# Minibinder substitutions against a phage integrase SAM-like domain

The target is a phage integrase N-terminal SAM-like domain-containing protein from Bacillales, possibly just one domain of it.

Target sequence: MYGRKHGVFSIQLEEVNISTKKKSFEKSGTPIPQALEIVYQQMRIAGNRIRTIESYDYIINQFLKFNKLEFVEGITVESMYSYLDFINVSHQTKLIRLKSIKAVLCKFHNNG

Starting binder, 70 residues: DKKEKIKKAVKLVLKLAKKYGISSTEATLSALIKVLTIIEESDDDISDEELEKAAKAAVKKAAKAAKKKQ

Structure prediction before any mutation:
């Protein structure tokens, strides 16, 4: 018999358990984590430095978390603008981040 | 501040992308990046006419590239 902390049930199984969504059926598009893994592998093969890949990973994940995006097809120009409007950085930095995210999107498009 | 010109650029590029039949987010963002780069290179003094001309040129290029299947 294990302890009785089971009653907390505070771990919302419906949303906390990432693996509960293992039912393999269409989910309105290409899952972003899978698409990103392919892109990062392509960047490594192309000779990109680890620091470059990490920079892209940082930028793209901030963008995705801000917009709560799960699928490649959910990425829109408006979601991009909302992200750029939210971050408090110079216009030059916004351009660098936009170019980085677009480069990843280009690879998504080429891979899909 | 450049925020208003950036807002105008985003709306203009989106409107033109629909007019020229671009459904690709990647292509539309490519056009937007070109327009925003011009705004950055300008001394905050780009006219609405120059902005519209740049947006039309960028969107036409993006539409051509999207149809060519890059």
């Amino acid at each position: 018999m294990y302890g009785r902390k089971h009653g907390v049930f505070s771990i919302q199984l419906e949303e906390v358990n990432i693996s509960t969504k293992k039912k393999s059926f269409e989910k309105s598009g290409t899952p972003i984590p899978q698409a990103l893994e392919i892109v990062y592998q392509q960047m490594r093969i192309a000779g990109n430095r680890i620091r470059t890949i990490e920079s892209y990973d940082y930028i793209i994940n901030q963008f995705l978390k801000f917009n709560k995006l799960e699928f490649v097809e959910g990425i829109t120009v408006e979601s991009m603008y909302s992200y750029l409007d939210f971050i408090n950085v110079s216009h030059q930095t916004k351009l660098i981040r936009l170019k980085s995210i677009k480069a990843v999107l280009c690879k998504f498009h080429n891979n899909g | 501040d450049k925020k208003e010109k950036i807002k105008k650029a985003v709306k203009l590029v989106l409107k033109l992308a629909k007019k020229y039949g671009i459904s690709s987010t990647e292509a539309t963002l490519s056009a937007l990046i070109k327009v925003l780069t011009i705004i950055e290179e300008s001394d905050d003094d780009i006219s609405d006419e120059e902005l519209e001309k740049a947006a039309k040129a960028a969107v036409k290029k993006a539409a051509k590239a999207a149809k060519k299947k890059q």

The site is mostly helical. It offers nonpolar side chains, including Val77, Met80, Leu95 and Leu98, alongside Tyr81, His91 and the charged Glu78, Lys99 and Lys102. The binder faces it with helices 1 and 2.

All structures and binding outcomes here are computed, not measured. Each mutant is built on and compared with the template, the best design so far.

## T28V + E40S

Binder Thr28 rests on target Val77, and Glu40 on target His91, Gln92 and Leu95. Upon substitution, the complex is predicted to form less readily. Val28 keeps its partner, but Ser40 reaches only His91, so lost packing may contribute in this template.

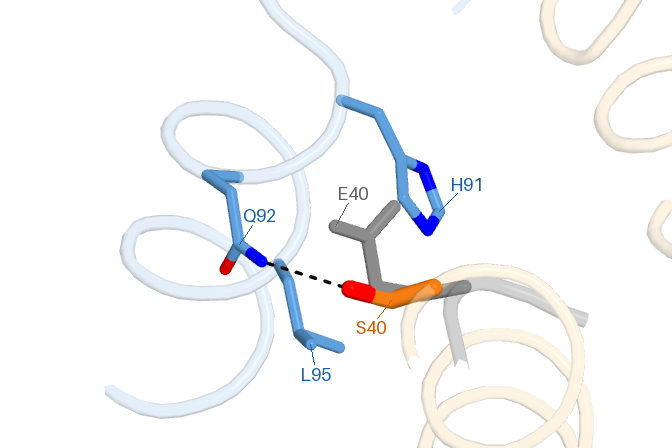
E40S beside target His91, Gln92 and Leu95, with the old side chain gray, the new one orange and target residues blue. Here and below, any dashes link polar atoms that lie close in one sampled model; the description keeps to bonds found in a majority of the models.

## I6V + E26L

Binder Ile6 touches target His91, while Glu26 forms a salt bridge with target Lys102 and touches Cys106. The modelled interface binds about the same, so the template stays. Val6 keeps its contact, and Leu26 meets target Leu105, Cys106 and His109. New packing perhaps offsets the lost charge pair.

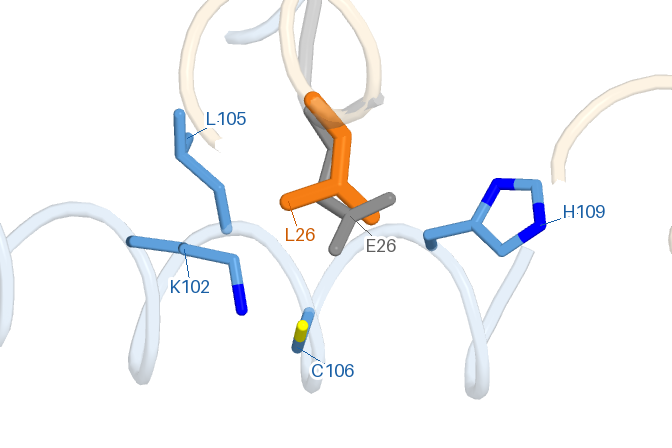
E26L with target Lys102, Leu105, Cys106 and His109.

## L36A + E40S

Binder Leu36 and Glu40, a turn apart on helix 2, both contact target His91 and Leu95. Affinity is estimated to be lower than the template's. No reliable pose emerges, but shortening both side chains plausibly uncovers this patch.

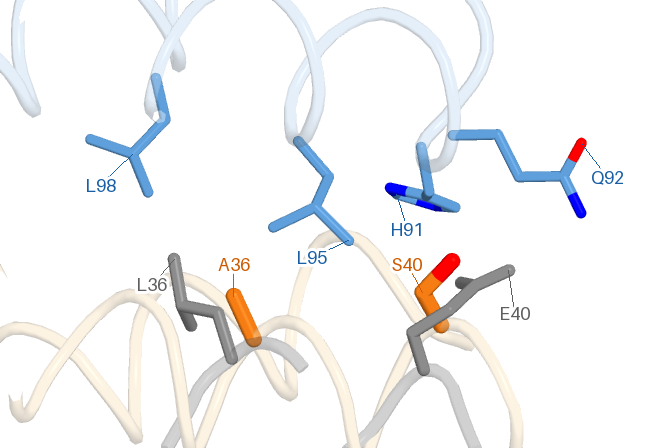
L36A + E40S with target His91, Gln92, Leu95 and Leu98.

## K7M + E26Q

Binder Lys7 lies against target Tyr81, and Glu26 pairs with target Lys102. Neutralizing both is predicted to make the binder inferior to the template. Its placement is uncertain, so contacts cannot explain the loss.

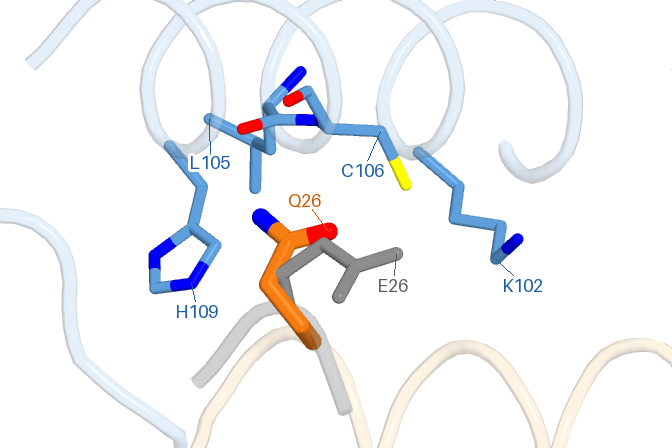
E26Q with target Lys102, Leu105, Cys106 and His109.

## T28L + L32F + L36R

Along binder helix 2, Thr28 contacts target Val77, Leu32 grazes it, and Leu36 meets target His91 and Leu95. The prediction reads as a probable large loss in affinity. The pose is unresolved; crowding, or a charge beside the target's leucines, could be responsible.

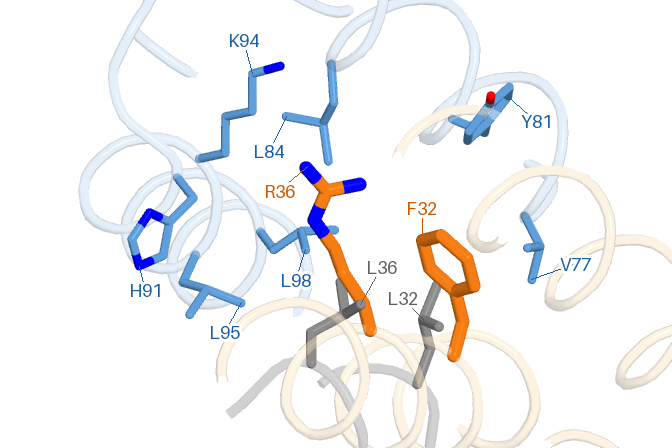
L32F + L36R with target Val77, His91, Leu95 and Leu98.

## L29W

Binder Leu29 sits against target Val77 and Met80. The model suggests that tryptophan leaves affinity lower than before. The ring reaches target Phe63, Met80, Leu98, Ile101, Lys102 and Leu105, but binder Thr25 loses its hydrogen bond to the target's Ile75 backbone. The bulk may displace helix 2: more contact need not mean better fit.

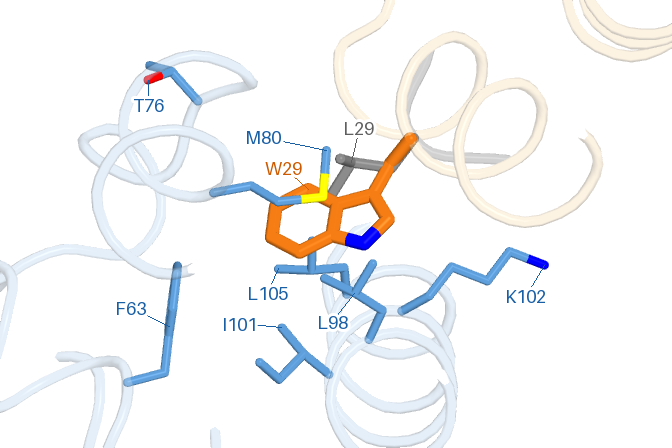
L29W among target Phe63, Met80, Leu98, Ile101, Lys102 and Leu105.

## K3D + L14R + T28V

Binder Lys3 skims target Asp85, while Leu14 and Thr28 both touch target Val77. With these substitutions, the complex is predicted to form more readily, and this mutant becomes the template.

Arg14 forms a salt bridge with target Glu78 and lies against Tyr81, Val28 spans target Val77 and Tyr81, and Asp3 has no steady partner. Binder Leu29 shifts from target Val77 toward Leu98, Ile101 and Lys102. Arginine plausibly suits its spot by combining charge with a long packing surface, though its contribution is not isolated.

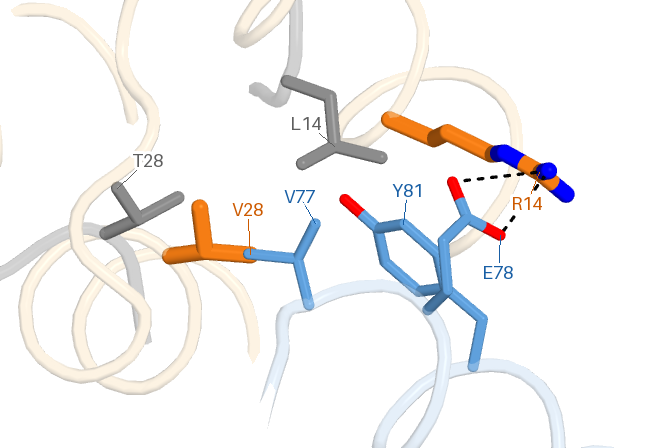
L14R + T28V with target Val77, Glu78 and Tyr81.

## L36F

Binder Leu36 touches target His91 and Leu95, with a backbone hydrogen bond to the histidine. The modelled interface binds far better, and Phe36 joins the template.

The ring covers target Leu95 and Leu98, and binder Leu32 now reaches Leu98 too. Target His91 gives up packing with binder residues 36, 39 and 40, but gains contact with Lys2 and a hydrogen bond from its backbone to Asp3. Phenylalanine probably fills the nonpolar patch more fully and reseats both helices.

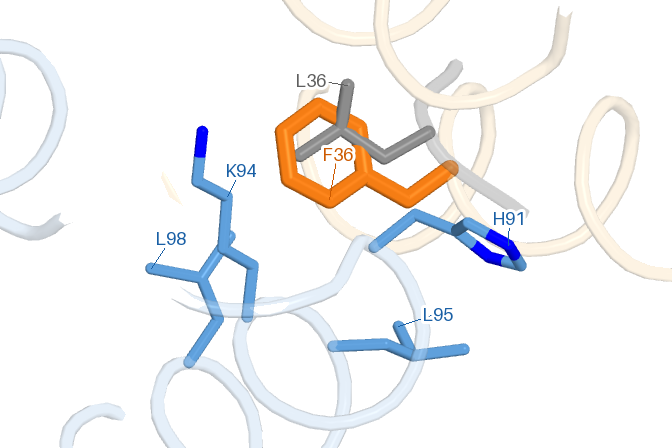
L36F with target His91, Lys94, Leu95 and Leu98.

## D3A + T37Y

Binder Asp3 bonds to the backbone of target His91, and Thr37 brushes target Leu95. Estimated affinity falls far below the template's. Tyr37 gains packing with Leu95 and a hydrogen bond to target Lys99, but Ala3 loses its bond and binder Leu32 leaves target Leu98. These losses seem to outweigh the gains.

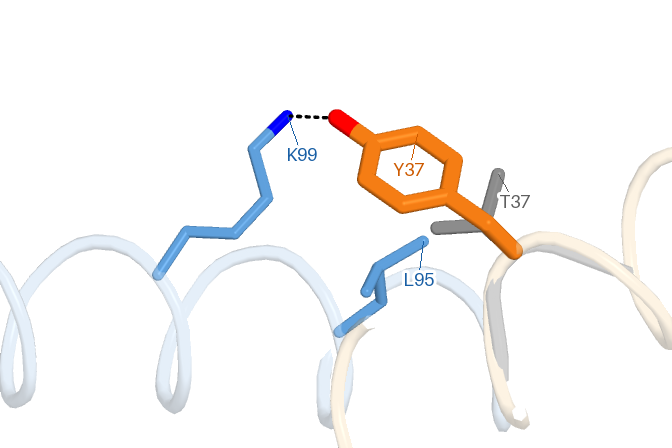
T37Y with target Leu95 and Lys99.

## R14H + I33M + E40L

Binder Arg14 pairs with target Glu78, Ile33 contacts target Leu98, Lys99 and Lys102, and Glu40 hydrogen-bonds to target His91. The mutant is predicted to be far inferior to the template. Met33 adds target Leu95, but His14 holds only target Tyr81, and Leu40 merely touches His91. Losing the salt bridge and rearranging bonds around His91 may both hurt.

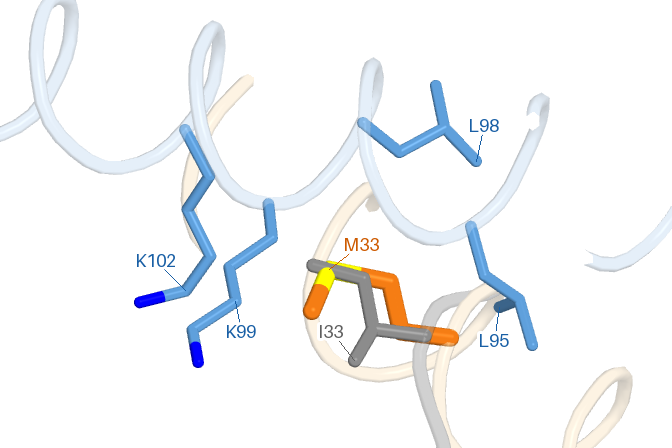
I33M with target Leu95, Leu98, Lys99 and Lys102.

## V28G + L29P

Binder Val28 covers target Val77 and Tyr81, while Leu29 meets target Met80, Leu98 and Lys102. The computed verdict is a probable large loss in affinity, with no dependable pose. Glycine and proline both disfavor helices, so helix 2 may lose shape as well as packing.

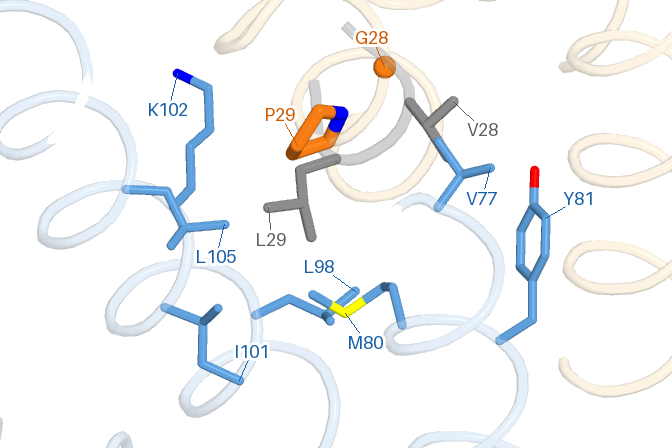
V28G + L29P laid onto the template's pose, near target Val77, Met80, Tyr81, Leu98 and Lys102.

## V13L + R14D

Binder Val13 grazes target Tyr81, and Arg14 engages both that ring and Glu78. The model suggests that affinity ends up far lower. Leu13 has no steady partner, and Asp14 keeps Tyr81 without the salt bridge. Its negative charge probably repels target Glu78.

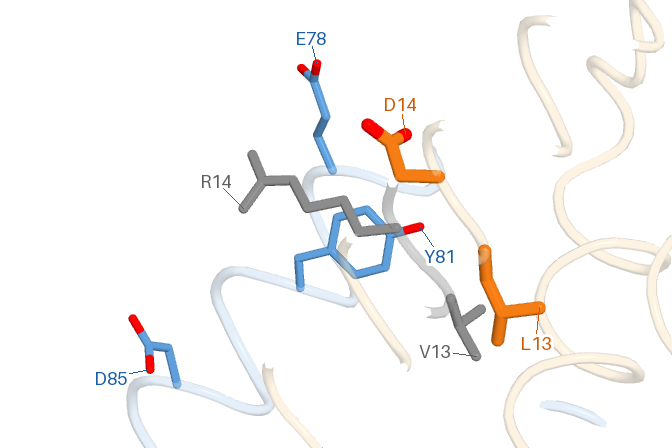
V13L + R14D with target Glu78, Tyr81 and Asp85.

## L29E + I33L

Binder Leu29 and Ile33 share target Leu98 and Lys102. Upon substitution, the complex is predicted to form far less readily. No trustworthy pose is available, but burying glutamate's charge near target Met80 and Leu98 would likely be costly.

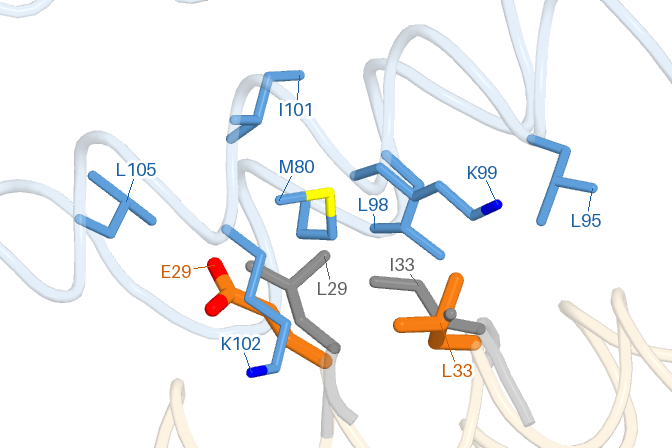
L29E + I33L with target Met80, Leu98, Lys99 and Lys102.

## E26L + K69S

Binder Glu26 now touches only target Cys106, and Lys69, in helix 3, has no steady contact. The modelled interface binds better, and both substitutions enter the template.

Leu26 meets target Leu105, Cys106 and His109, binder Ser30 hydrogen-bonds to target Lys102, and Ser69 remains unengaged. Unlike in I6V + E26L, there is no salt bridge to surrender, which may make leucine's packing a net gain. The accompanying substitution also differs, however.

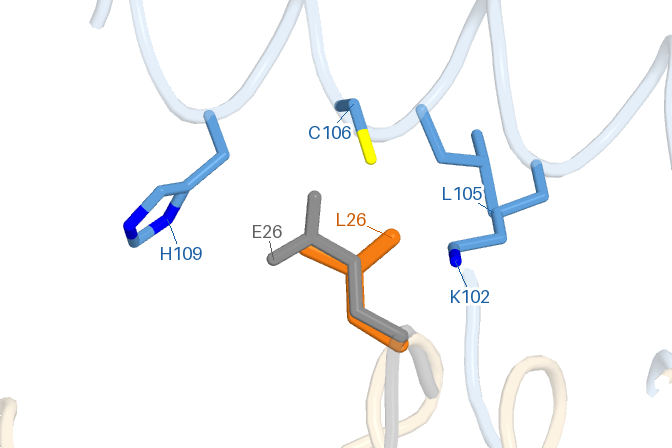
E26L beside target Lys102, Leu105, Cys106 and His109.

## A17Y

Binder Ala17, in helix 1, scarcely reaches target Tyr81. Affinity is estimated to be lower than the template's. Tyr17 is equally peripheral, and binder Arg14 gains a salt bridge with target Asp85, so the contacts do not explain the decline.

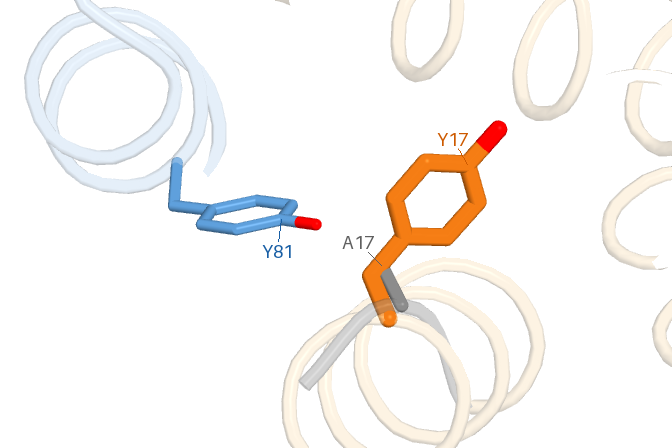
A17Y with target Tyr81.

## V10T + L29I + E40S

Binder Val10 skims target Tyr81 and Leu84, Leu29 contacts target Met80, Leu98 and Lys102, and Glu40 meets target His91 and Leu95. The mutant is predicted to be on par with the template, which is retained. Thr10 stays marginal, Ile29 keeps Met80 and Lys102, and Ser40 nearly disengages. A new hydrogen bond from binder Asp3 to target His91 may offset thinner packing.

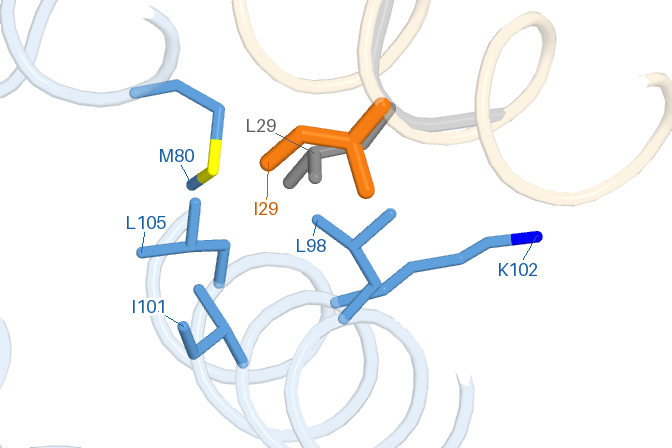
L29I with target Met80, Leu98, Ile101, Lys102 and Leu105.

## The final design and what the target wants

The best design carries K3D + L14R + E26L + T28V + L36F + K69S. It is predicted to bind far better than the start, through a confidently modelled interface.

Final sequence: DKDEKIKKAVKLVRKLAKKYGISSTLAVLSALIKVFTIIEESDDDISDEELEKAAKAAVKKAAKAAKKSQ

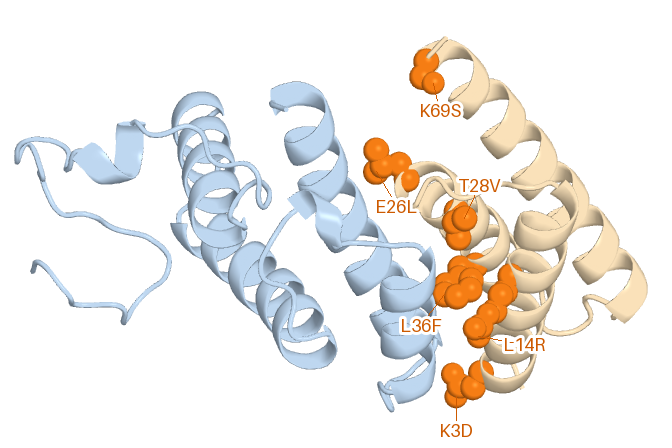
The final complex, with the target pale blue, the binder pale orange and side chains that differ from the start as orange spheres.

The predictions favor a nonpolar stripe along binder helix 2: leucine at 26 against target Leu105, Cys106 and His109, valine at 28 against Val77 and Tyr81, and medium aliphatic side chains at 29, 32 and 33 around Met80, Leu98 and Lys102. Phenylalanine at 36, over target Leu95 and Leu98, gives the clearest individual gain.

Around this stripe they favor polar partners: binder Arg14 for target Glu78, Asp3 for the His91 backbone, Thr25 for the Val77 backbone and Ser30 for Lys102. They argue against tryptophan at 29 and tyrosine at 17. From combined substitutions, they also disfavor acids at 14 or 29, alanine or arginine at 36, and helix breakers within the stripe.